# Reshaping a minibinder against a Pseudomonas phage tail assembly chaperone-like protein

The target is a phage tail assembly chaperone-like domain-containing protein from an unclassified Pseudomonas, and the binder is a 64-residue miniprotein. Every structure and outcome here comes from computer models of the interface, with nothing measured.

Target sequence, possibly a single domain: MPALVDVADQDDERAADEERYWRDTEIESIKWLRERHRDETEQAQKNTLTVDQYKELLAYIQTLRDWPQLEGFPGAEHRPVAPPWIAEHIRSGH

Starting design: DKERKEIIKIAKIIQSITLDILEILEDLKDNADGDDAKKTNDQYVYALDIIDYLDDFIYELQRA

The starting design lays two helices across a mostly helical face of the target. From the first, Leu19 rests on the target's Tyr54, Lys55 and Leu58, while Lys12 and Glu23 form salt bridges with its Asp66 and Lys55. From the second, Leu48 sits against the target's His37, Arg38, Thr41 and Tyr54. Further along, the binder's Asp55 pairs with target Arg34 and Arg65, its Tyr59 leans on Arg65, and its Gln62 hydrogen bonds to the target's own Gln62 and Asp66.

## 1. Tyr59Asp

The Tyr59Asp mutant is predicted to engage the target far more strongly than the starting design. Tyrosine, late in the second helix, only lies against the target's Arg65; aspartate keeps that contact and adds a salt bridge. Nearby, the binder's Asp56 now pairs with target Lys31, and its Asp52 meets Arg34. An acid evidently suits this basic patch, and the mutant becomes the best design so far.

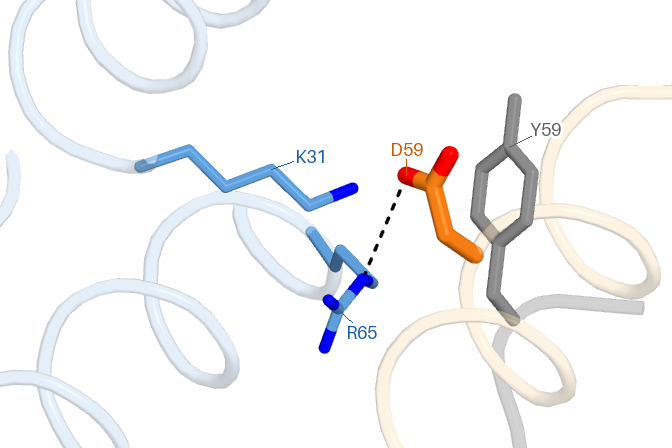
Tyr59Asp beside the target's Lys31 and Arg65, with the old side chain gray, the new one orange and target residues blue. In every panel, a dashed line is a polar contact in that particular model; a bond that most other predictions lack is treated as absent in the text.

## 2. Leu19Phe

In the models, the Leu19Phe mutant binds the target worse. Leucine here touches the target's Tyr54 and Leu58, and the ring reaches Val51 and Lys55 as well. However, the binder's Tyr44 loses its hydrogen bond to target His37, and its Asp56 loses the bridge to Lys31. The extra bulk may shift how the second helix sits. Leucine stays for now.

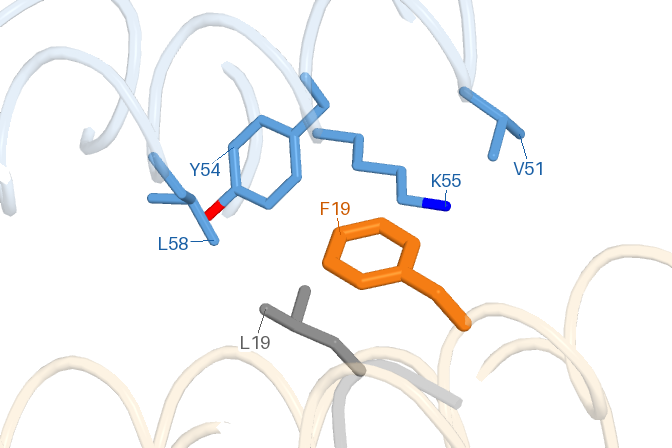
Leu19Phe with the target's Val51, Tyr54, Lys55 and Leu58.

## 3. Asp59Ser + Gln62Glu

It would seem that Asp59Ser + Gln62Glu leaves predicted affinity much lower. Serine trades the salt bridge to target Arg65 for a hydrogen bond. Glutamate gives up glutamine's hydrogen bonds to the target's Gln62 and Asp66, and puts a negative charge beside that aspartate. Repulsion is a plausible culprit, though the two changes cannot be separated here. Neither is kept.

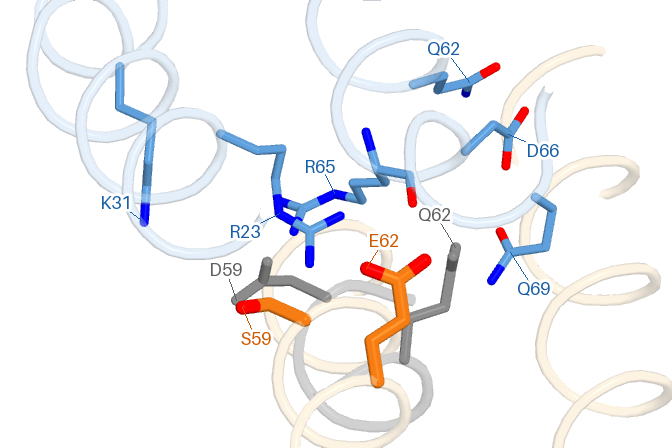
Gln62Glu and Asp59Ser near the target's Lys31, Gln62, Arg65 and Asp66.

## 4. Asn41Gln + Asp56Gln

Set against the target, Asn41Gln + Asp56Gln gives a computed loss in affinity. Gln41 keeps asparagine's hydrogen bond to the backbone of target Thr41 and adds some packing. Gln56, being neutral, forfeits aspartate's salt bridges to the target's Lys31 and Arg34, and the binder's Asp52 also slips off Arg34. The lost charge looks the likelier cause, and both changes are dropped.

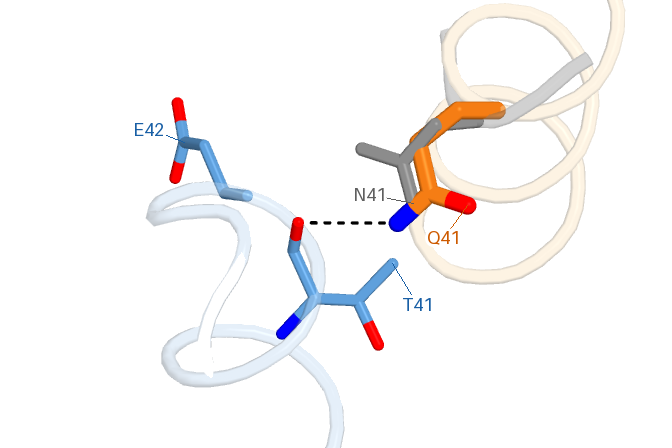
Asn41Gln next to the target's Thr41 and Glu42.

## 5. Leu22Gln + Leu48Pro

The Leu22Gln + Leu48Pro mutant is expected to engage the target less strongly than the best design so far. Both leucines lie on the target's Tyr54. Gln22 only grazes it, while Pro48 keeps target Arg38 and Thr41 but lets go of His37 and Tyr54. Proline also lacks the backbone NH that a helix relies on. A new salt bridge from the binder's Asp52 to Arg38 apparently cannot compensate, so the leucines remain.

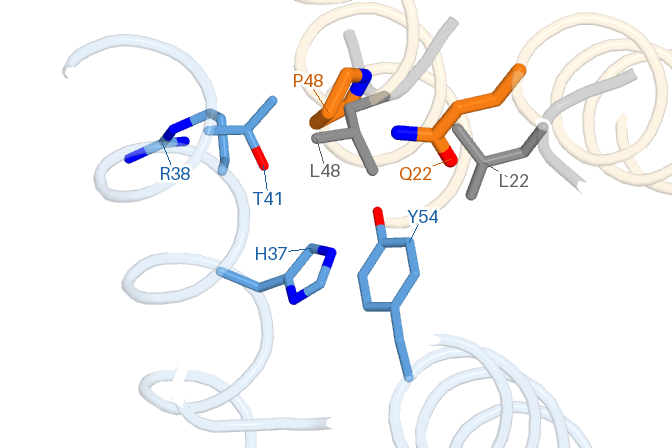
Leu48Pro and Leu22Gln with the target's His37, Arg38, Thr41 and Tyr54.

## 6. Lys12Tyr + Leu48Ser

The Lys12Tyr + Leu48Ser mutant is modelled as binding far worse. It cannot be placed reliably on the target, so only the old contacts can guide us. Tyrosine cannot reproduce the salt bridge from Lys12 to target Asp66, and serine is small and polar for a spot where Leu48 touches four target residues. Either could matter, and neither is carried forward.

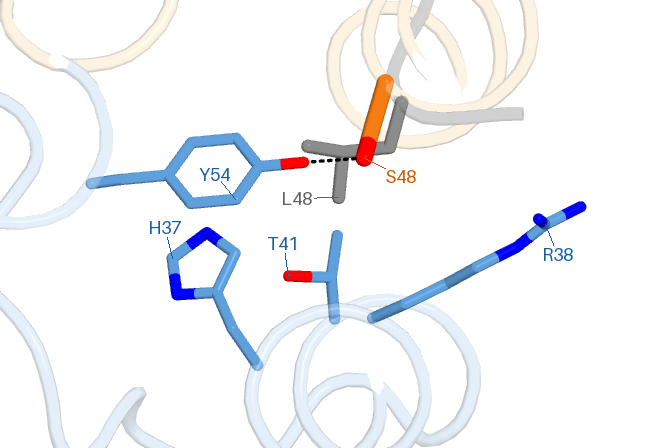
Leu48Ser with the target's His37, Arg38, Thr41 and Tyr54.

## 7. Ser16Asp + Leu19Phe + Asp59Ser + Ala64Gln

Together, Ser16Asp + Leu19Phe + Asp59Ser + Ala64Gln appear to leave predicted affinity higher. Asp16 brushes the target's Lys55, where serine had no lasting contact, and Phe19 covers Lys55 as well as Tyr54 and Leu58. Ser59 stays against target Arg65 without the salt bridge, and Gln64, at the chain's end, finds no steady partner.

The first helix also resettles. Its Gln15 hydrogen bonds to target Gln62, Leu22 moves from the target's Tyr54 to Val51, and Lys12 and Glu23 lose their salt bridges. Phe19 and Ser59 both appeared in weaker mutants, so context seems to matter, and no single change earns the credit. All four enter the best design so far.

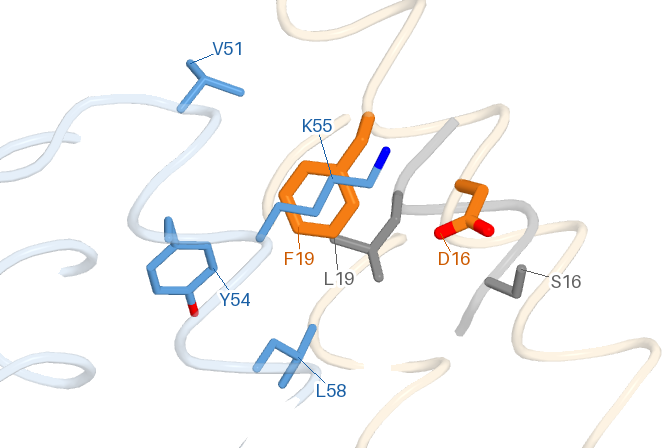
Leu19Phe and Ser16Asp with the target's Val51, Tyr54, Lys55 and Leu58.

## 8. Asp16Lys + Thr40Ile + Ile51Leu + Ser59Tyr

For Asp16Lys + Thr40Ile + Ile51Leu + Ser59Tyr, the calculation gives a large loss in affinity. No dependable binding arrangement emerges. Lys16 would put a positive charge near the target's Lys55, and Tyr59 restores the residue that aspartate outperformed at target Arg65. Thr40 and Ile51 had little or no target contact, so their part is unclear. The set is discarded.

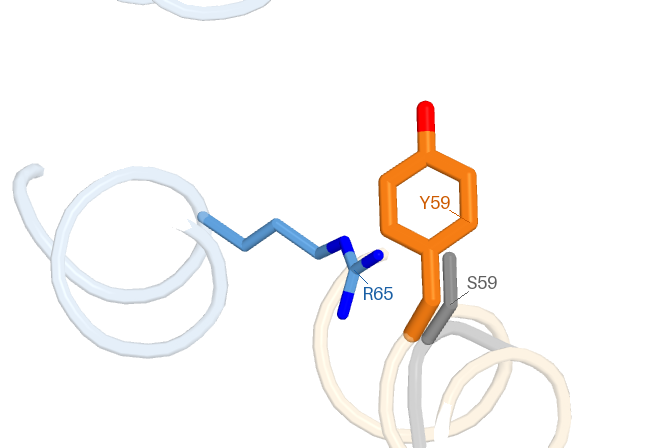
Ser59Tyr by the target's Arg65, with the mutant laid onto the earlier design's pose.

## 9. Tyr44Phe + Ile51Val + Asp52Trp + Asp55Glu

The Tyr44Phe + Ile51Val + Asp52Trp + Asp55Glu mutant is predicted to engage the target much less strongly than the best design so far. Position 44 shifts from target Thr41 to Val51, position 51 stays marginal, and Glu55 preserves aspartate's contacts. The conspicuous difference is at binder position 52. Aspartate there bridges the target's Arg34 and Arg38 and hydrogen bonds to its Tyr54, whereas tryptophan merely rests on Arg38. That probably explains much of the drop, and nothing is kept.

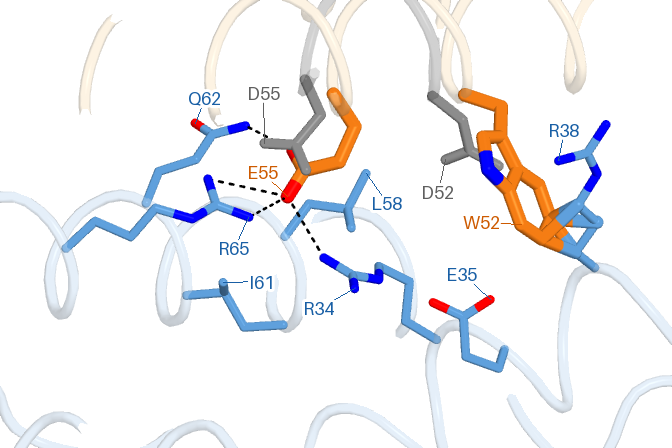
Asp55Glu and Asp52Trp among the target's Arg34, Arg38, Leu58, Gln62 and Arg65.

## 10. Phe19Met + Asp52His + Ser59Glu + Gln62Arg

By prediction, Phe19Met + Asp52His + Ser59Glu + Gln62Arg binds the target far worse. Met19 loses the ring's contact with target Tyr54. His52 still hydrogen bonds to that tyrosine, but forms neither of aspartate's salt bridges. Glu59 gains bridges to the target's Lys31 and Arg65, and Arg62 gains one to Asp66 while giving up glutamine's hydrogen bonds. New ion pairs at the edge seem a poor exchange for the central contacts, although the blame cannot be divided. All four are rejected.

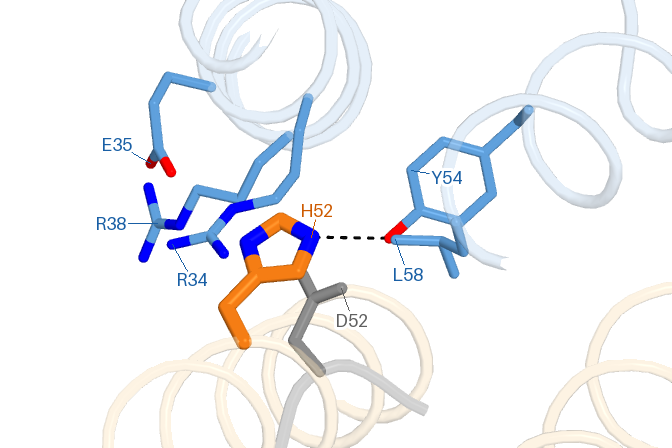
Asp52His with the target's Arg34, Glu35, Arg38, Tyr54 and Leu58.

## 11. Gln62Ala

Gln62Ala seems to leave modelled affinity lower. The binder's glutamine lies along target Arg65 and hydrogen bonds both to it and to the backbone of target Gln62. Alanine reaches neither, and the binder's Lys12 loses its contact with target Gln62 too. As a lone change, this is good evidence that the long polar side chain contributes. Glutamine stays.

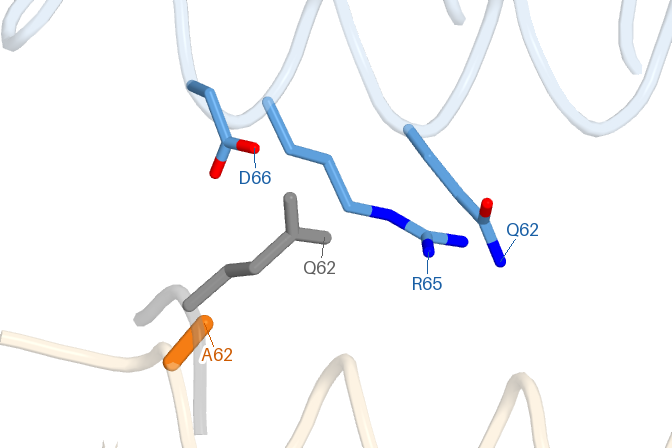
Gln62Ala opposite the target's Gln62, Arg65 and Asp66.

## 12. Phe19Trp

Tested against the target, Phe19Trp shows a large predicted loss in affinity. The indole keeps phenylalanine's contacts with the target's Tyr54, Lys55 and Leu58 and adds Val51. But the binder's Leu22 and Glu23 come off Val51, and its Leu48 comes off target His37. As in mutant 2, a larger ring gains contacts while others lose theirs, which suggests limited room. Phenylalanine is retained.

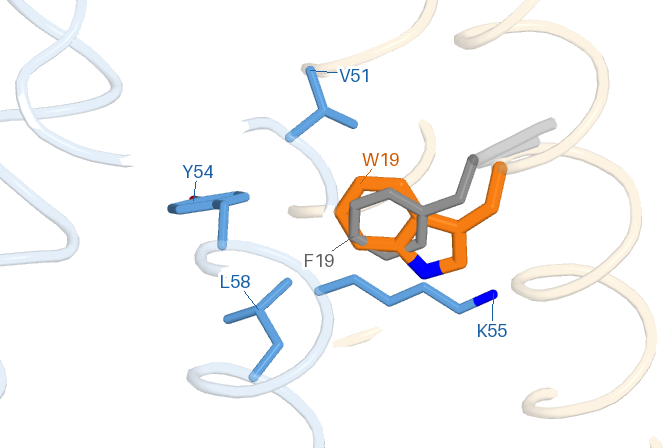
Phe19Trp with the target's Val51, Tyr54, Lys55 and Leu58.

## 13. Asp55Lys

The Asp55Lys mutant is computed to engage the target far less strongly than the best design so far. Aspartate bridges the target's Arg34 and Arg65, touches its Leu58 and hydrogen bonds to its Gln62. With lysine, the models settle on no convincing complex. A positive charge between two arginines would turn attraction into repulsion, which is the natural reading. Aspartate remains.

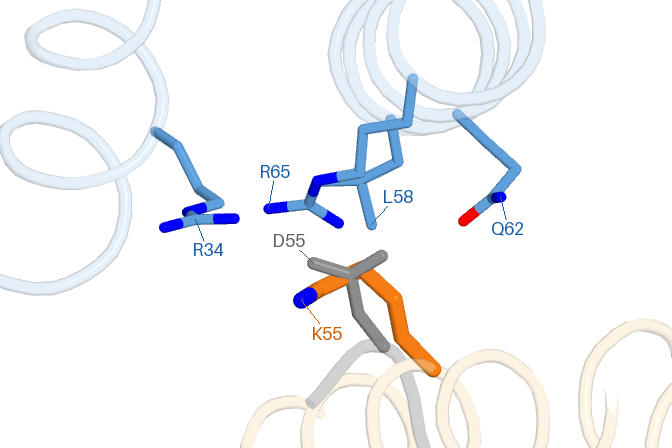
Asp55Lys amid the target's Arg34, Leu58, Gln62 and Arg65.

## 14. Asp30Asn + Val45Lys

The Asp30Asn + Val45Lys mutant is expected to bind the target better. Asn30 just reaches the target's Lys46, where aspartate had no steady contact. Lys45 keeps valine's contact with target Thr41 and extends to Glu42, a suitable neighbour for a positive charge, though no salt bridge appears. The binder's Asp49 no longer sits close to that glutamate.

On the first helix, the binder's Glu26 gains a hydrogen bond to the backbone of target Val51, and its Lys29 gains one to Asn47. Less repulsion and a better grip on this end of the site may both help. The pair joins the best design so far.

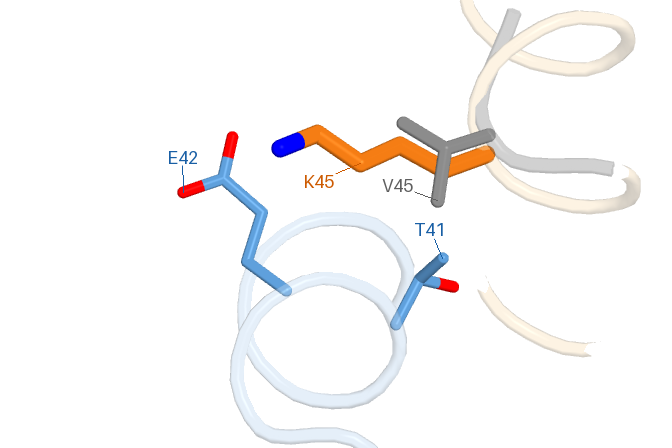
Val45Lys beside the target's Thr41 and Glu42.

## 15. Phe19Tyr + Asp52Tyr

Phe19Tyr + Asp52Tyr would seem to leave expected affinity much lower. The mutant's position on the target is too uncertain to read contacts from. Tyr19 adds a hydroxyl where phenylalanine lay on the target's Tyr54, Lys55 and Leu58, and Tyr52 removes the acid that paired with its Arg34 and Arg38. This echoes earlier replacements of the binder's Asp52, though none was made alone. Both changes are dropped.

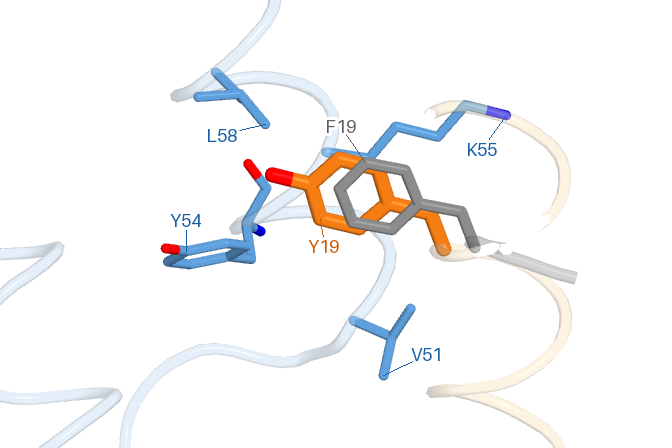
Phe19Tyr with the target's Val51, Tyr54, Lys55 and Leu58, the mutant laid onto the earlier design's pose.

## 16. Lys29Ala

Modelled against the target, Lys29Ala brings a loss in affinity. Alanine cannot make lysine's hydrogen bond to Asn47 in the target's loop. The binder's Glu26 also releases target Val51, and its Asn41 loses the backbone bond to Thr41. Lys29 may therefore steady this whole end of the interface, and it stays.

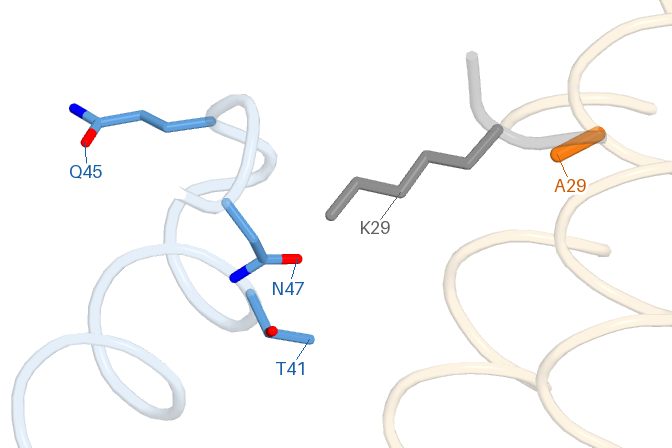
Lys29Ala near the target's Thr41, Gln45 and Asn47.

## What this target wants

The best design overall is mutant 14, which carries Ser16Asp + Leu19Phe + Asp30Asn + Val45Lys + Tyr59Ser + Ala64Gln relative to the start. It is predicted to bind far better than the starting design, and its interface is modelled with confidence.

Final design: DKERKEIIKIAKIIQDITFDILEILEDLKNNADGDDAKKTNDQYKYALDIIDYLDDFISELQRQ

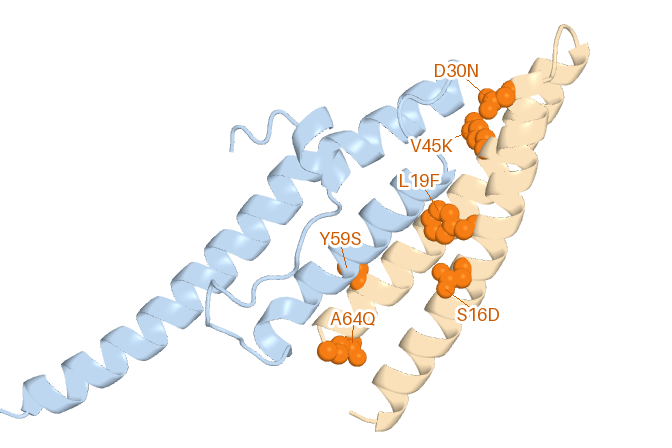
The whole final complex, with the target pale blue, the binder pale orange and side chains that differ from the start as orange spheres.

The predictions favor acids on the second helix facing the target's arginines: Asp55 between Arg34 and Arg65, and, on less direct evidence, Asp52 between Arg34 and Arg38. Beside them, they favor a small polar or acidic residue at binder position 59 and glutamine at 62.

Over the target's Tyr54, they favor hydrophobic side chains of moderate size: leucine at binder position 48, and leucine or phenylalanine at 19, depending on its neighbours. At the other end, the binder's Lys29 is worth keeping for target Asn47, and its Lys45 sits comfortably by Glu42.

The clearest things to avoid are a positive charge at binder position 55, tryptophan at 19, and trimming Lys29 or Gln62 to alanine. From the combined changes, the models also argue against losing the acid at 52, putting serine or proline at 48, and placing an acid at 62 beside the target's Asp66.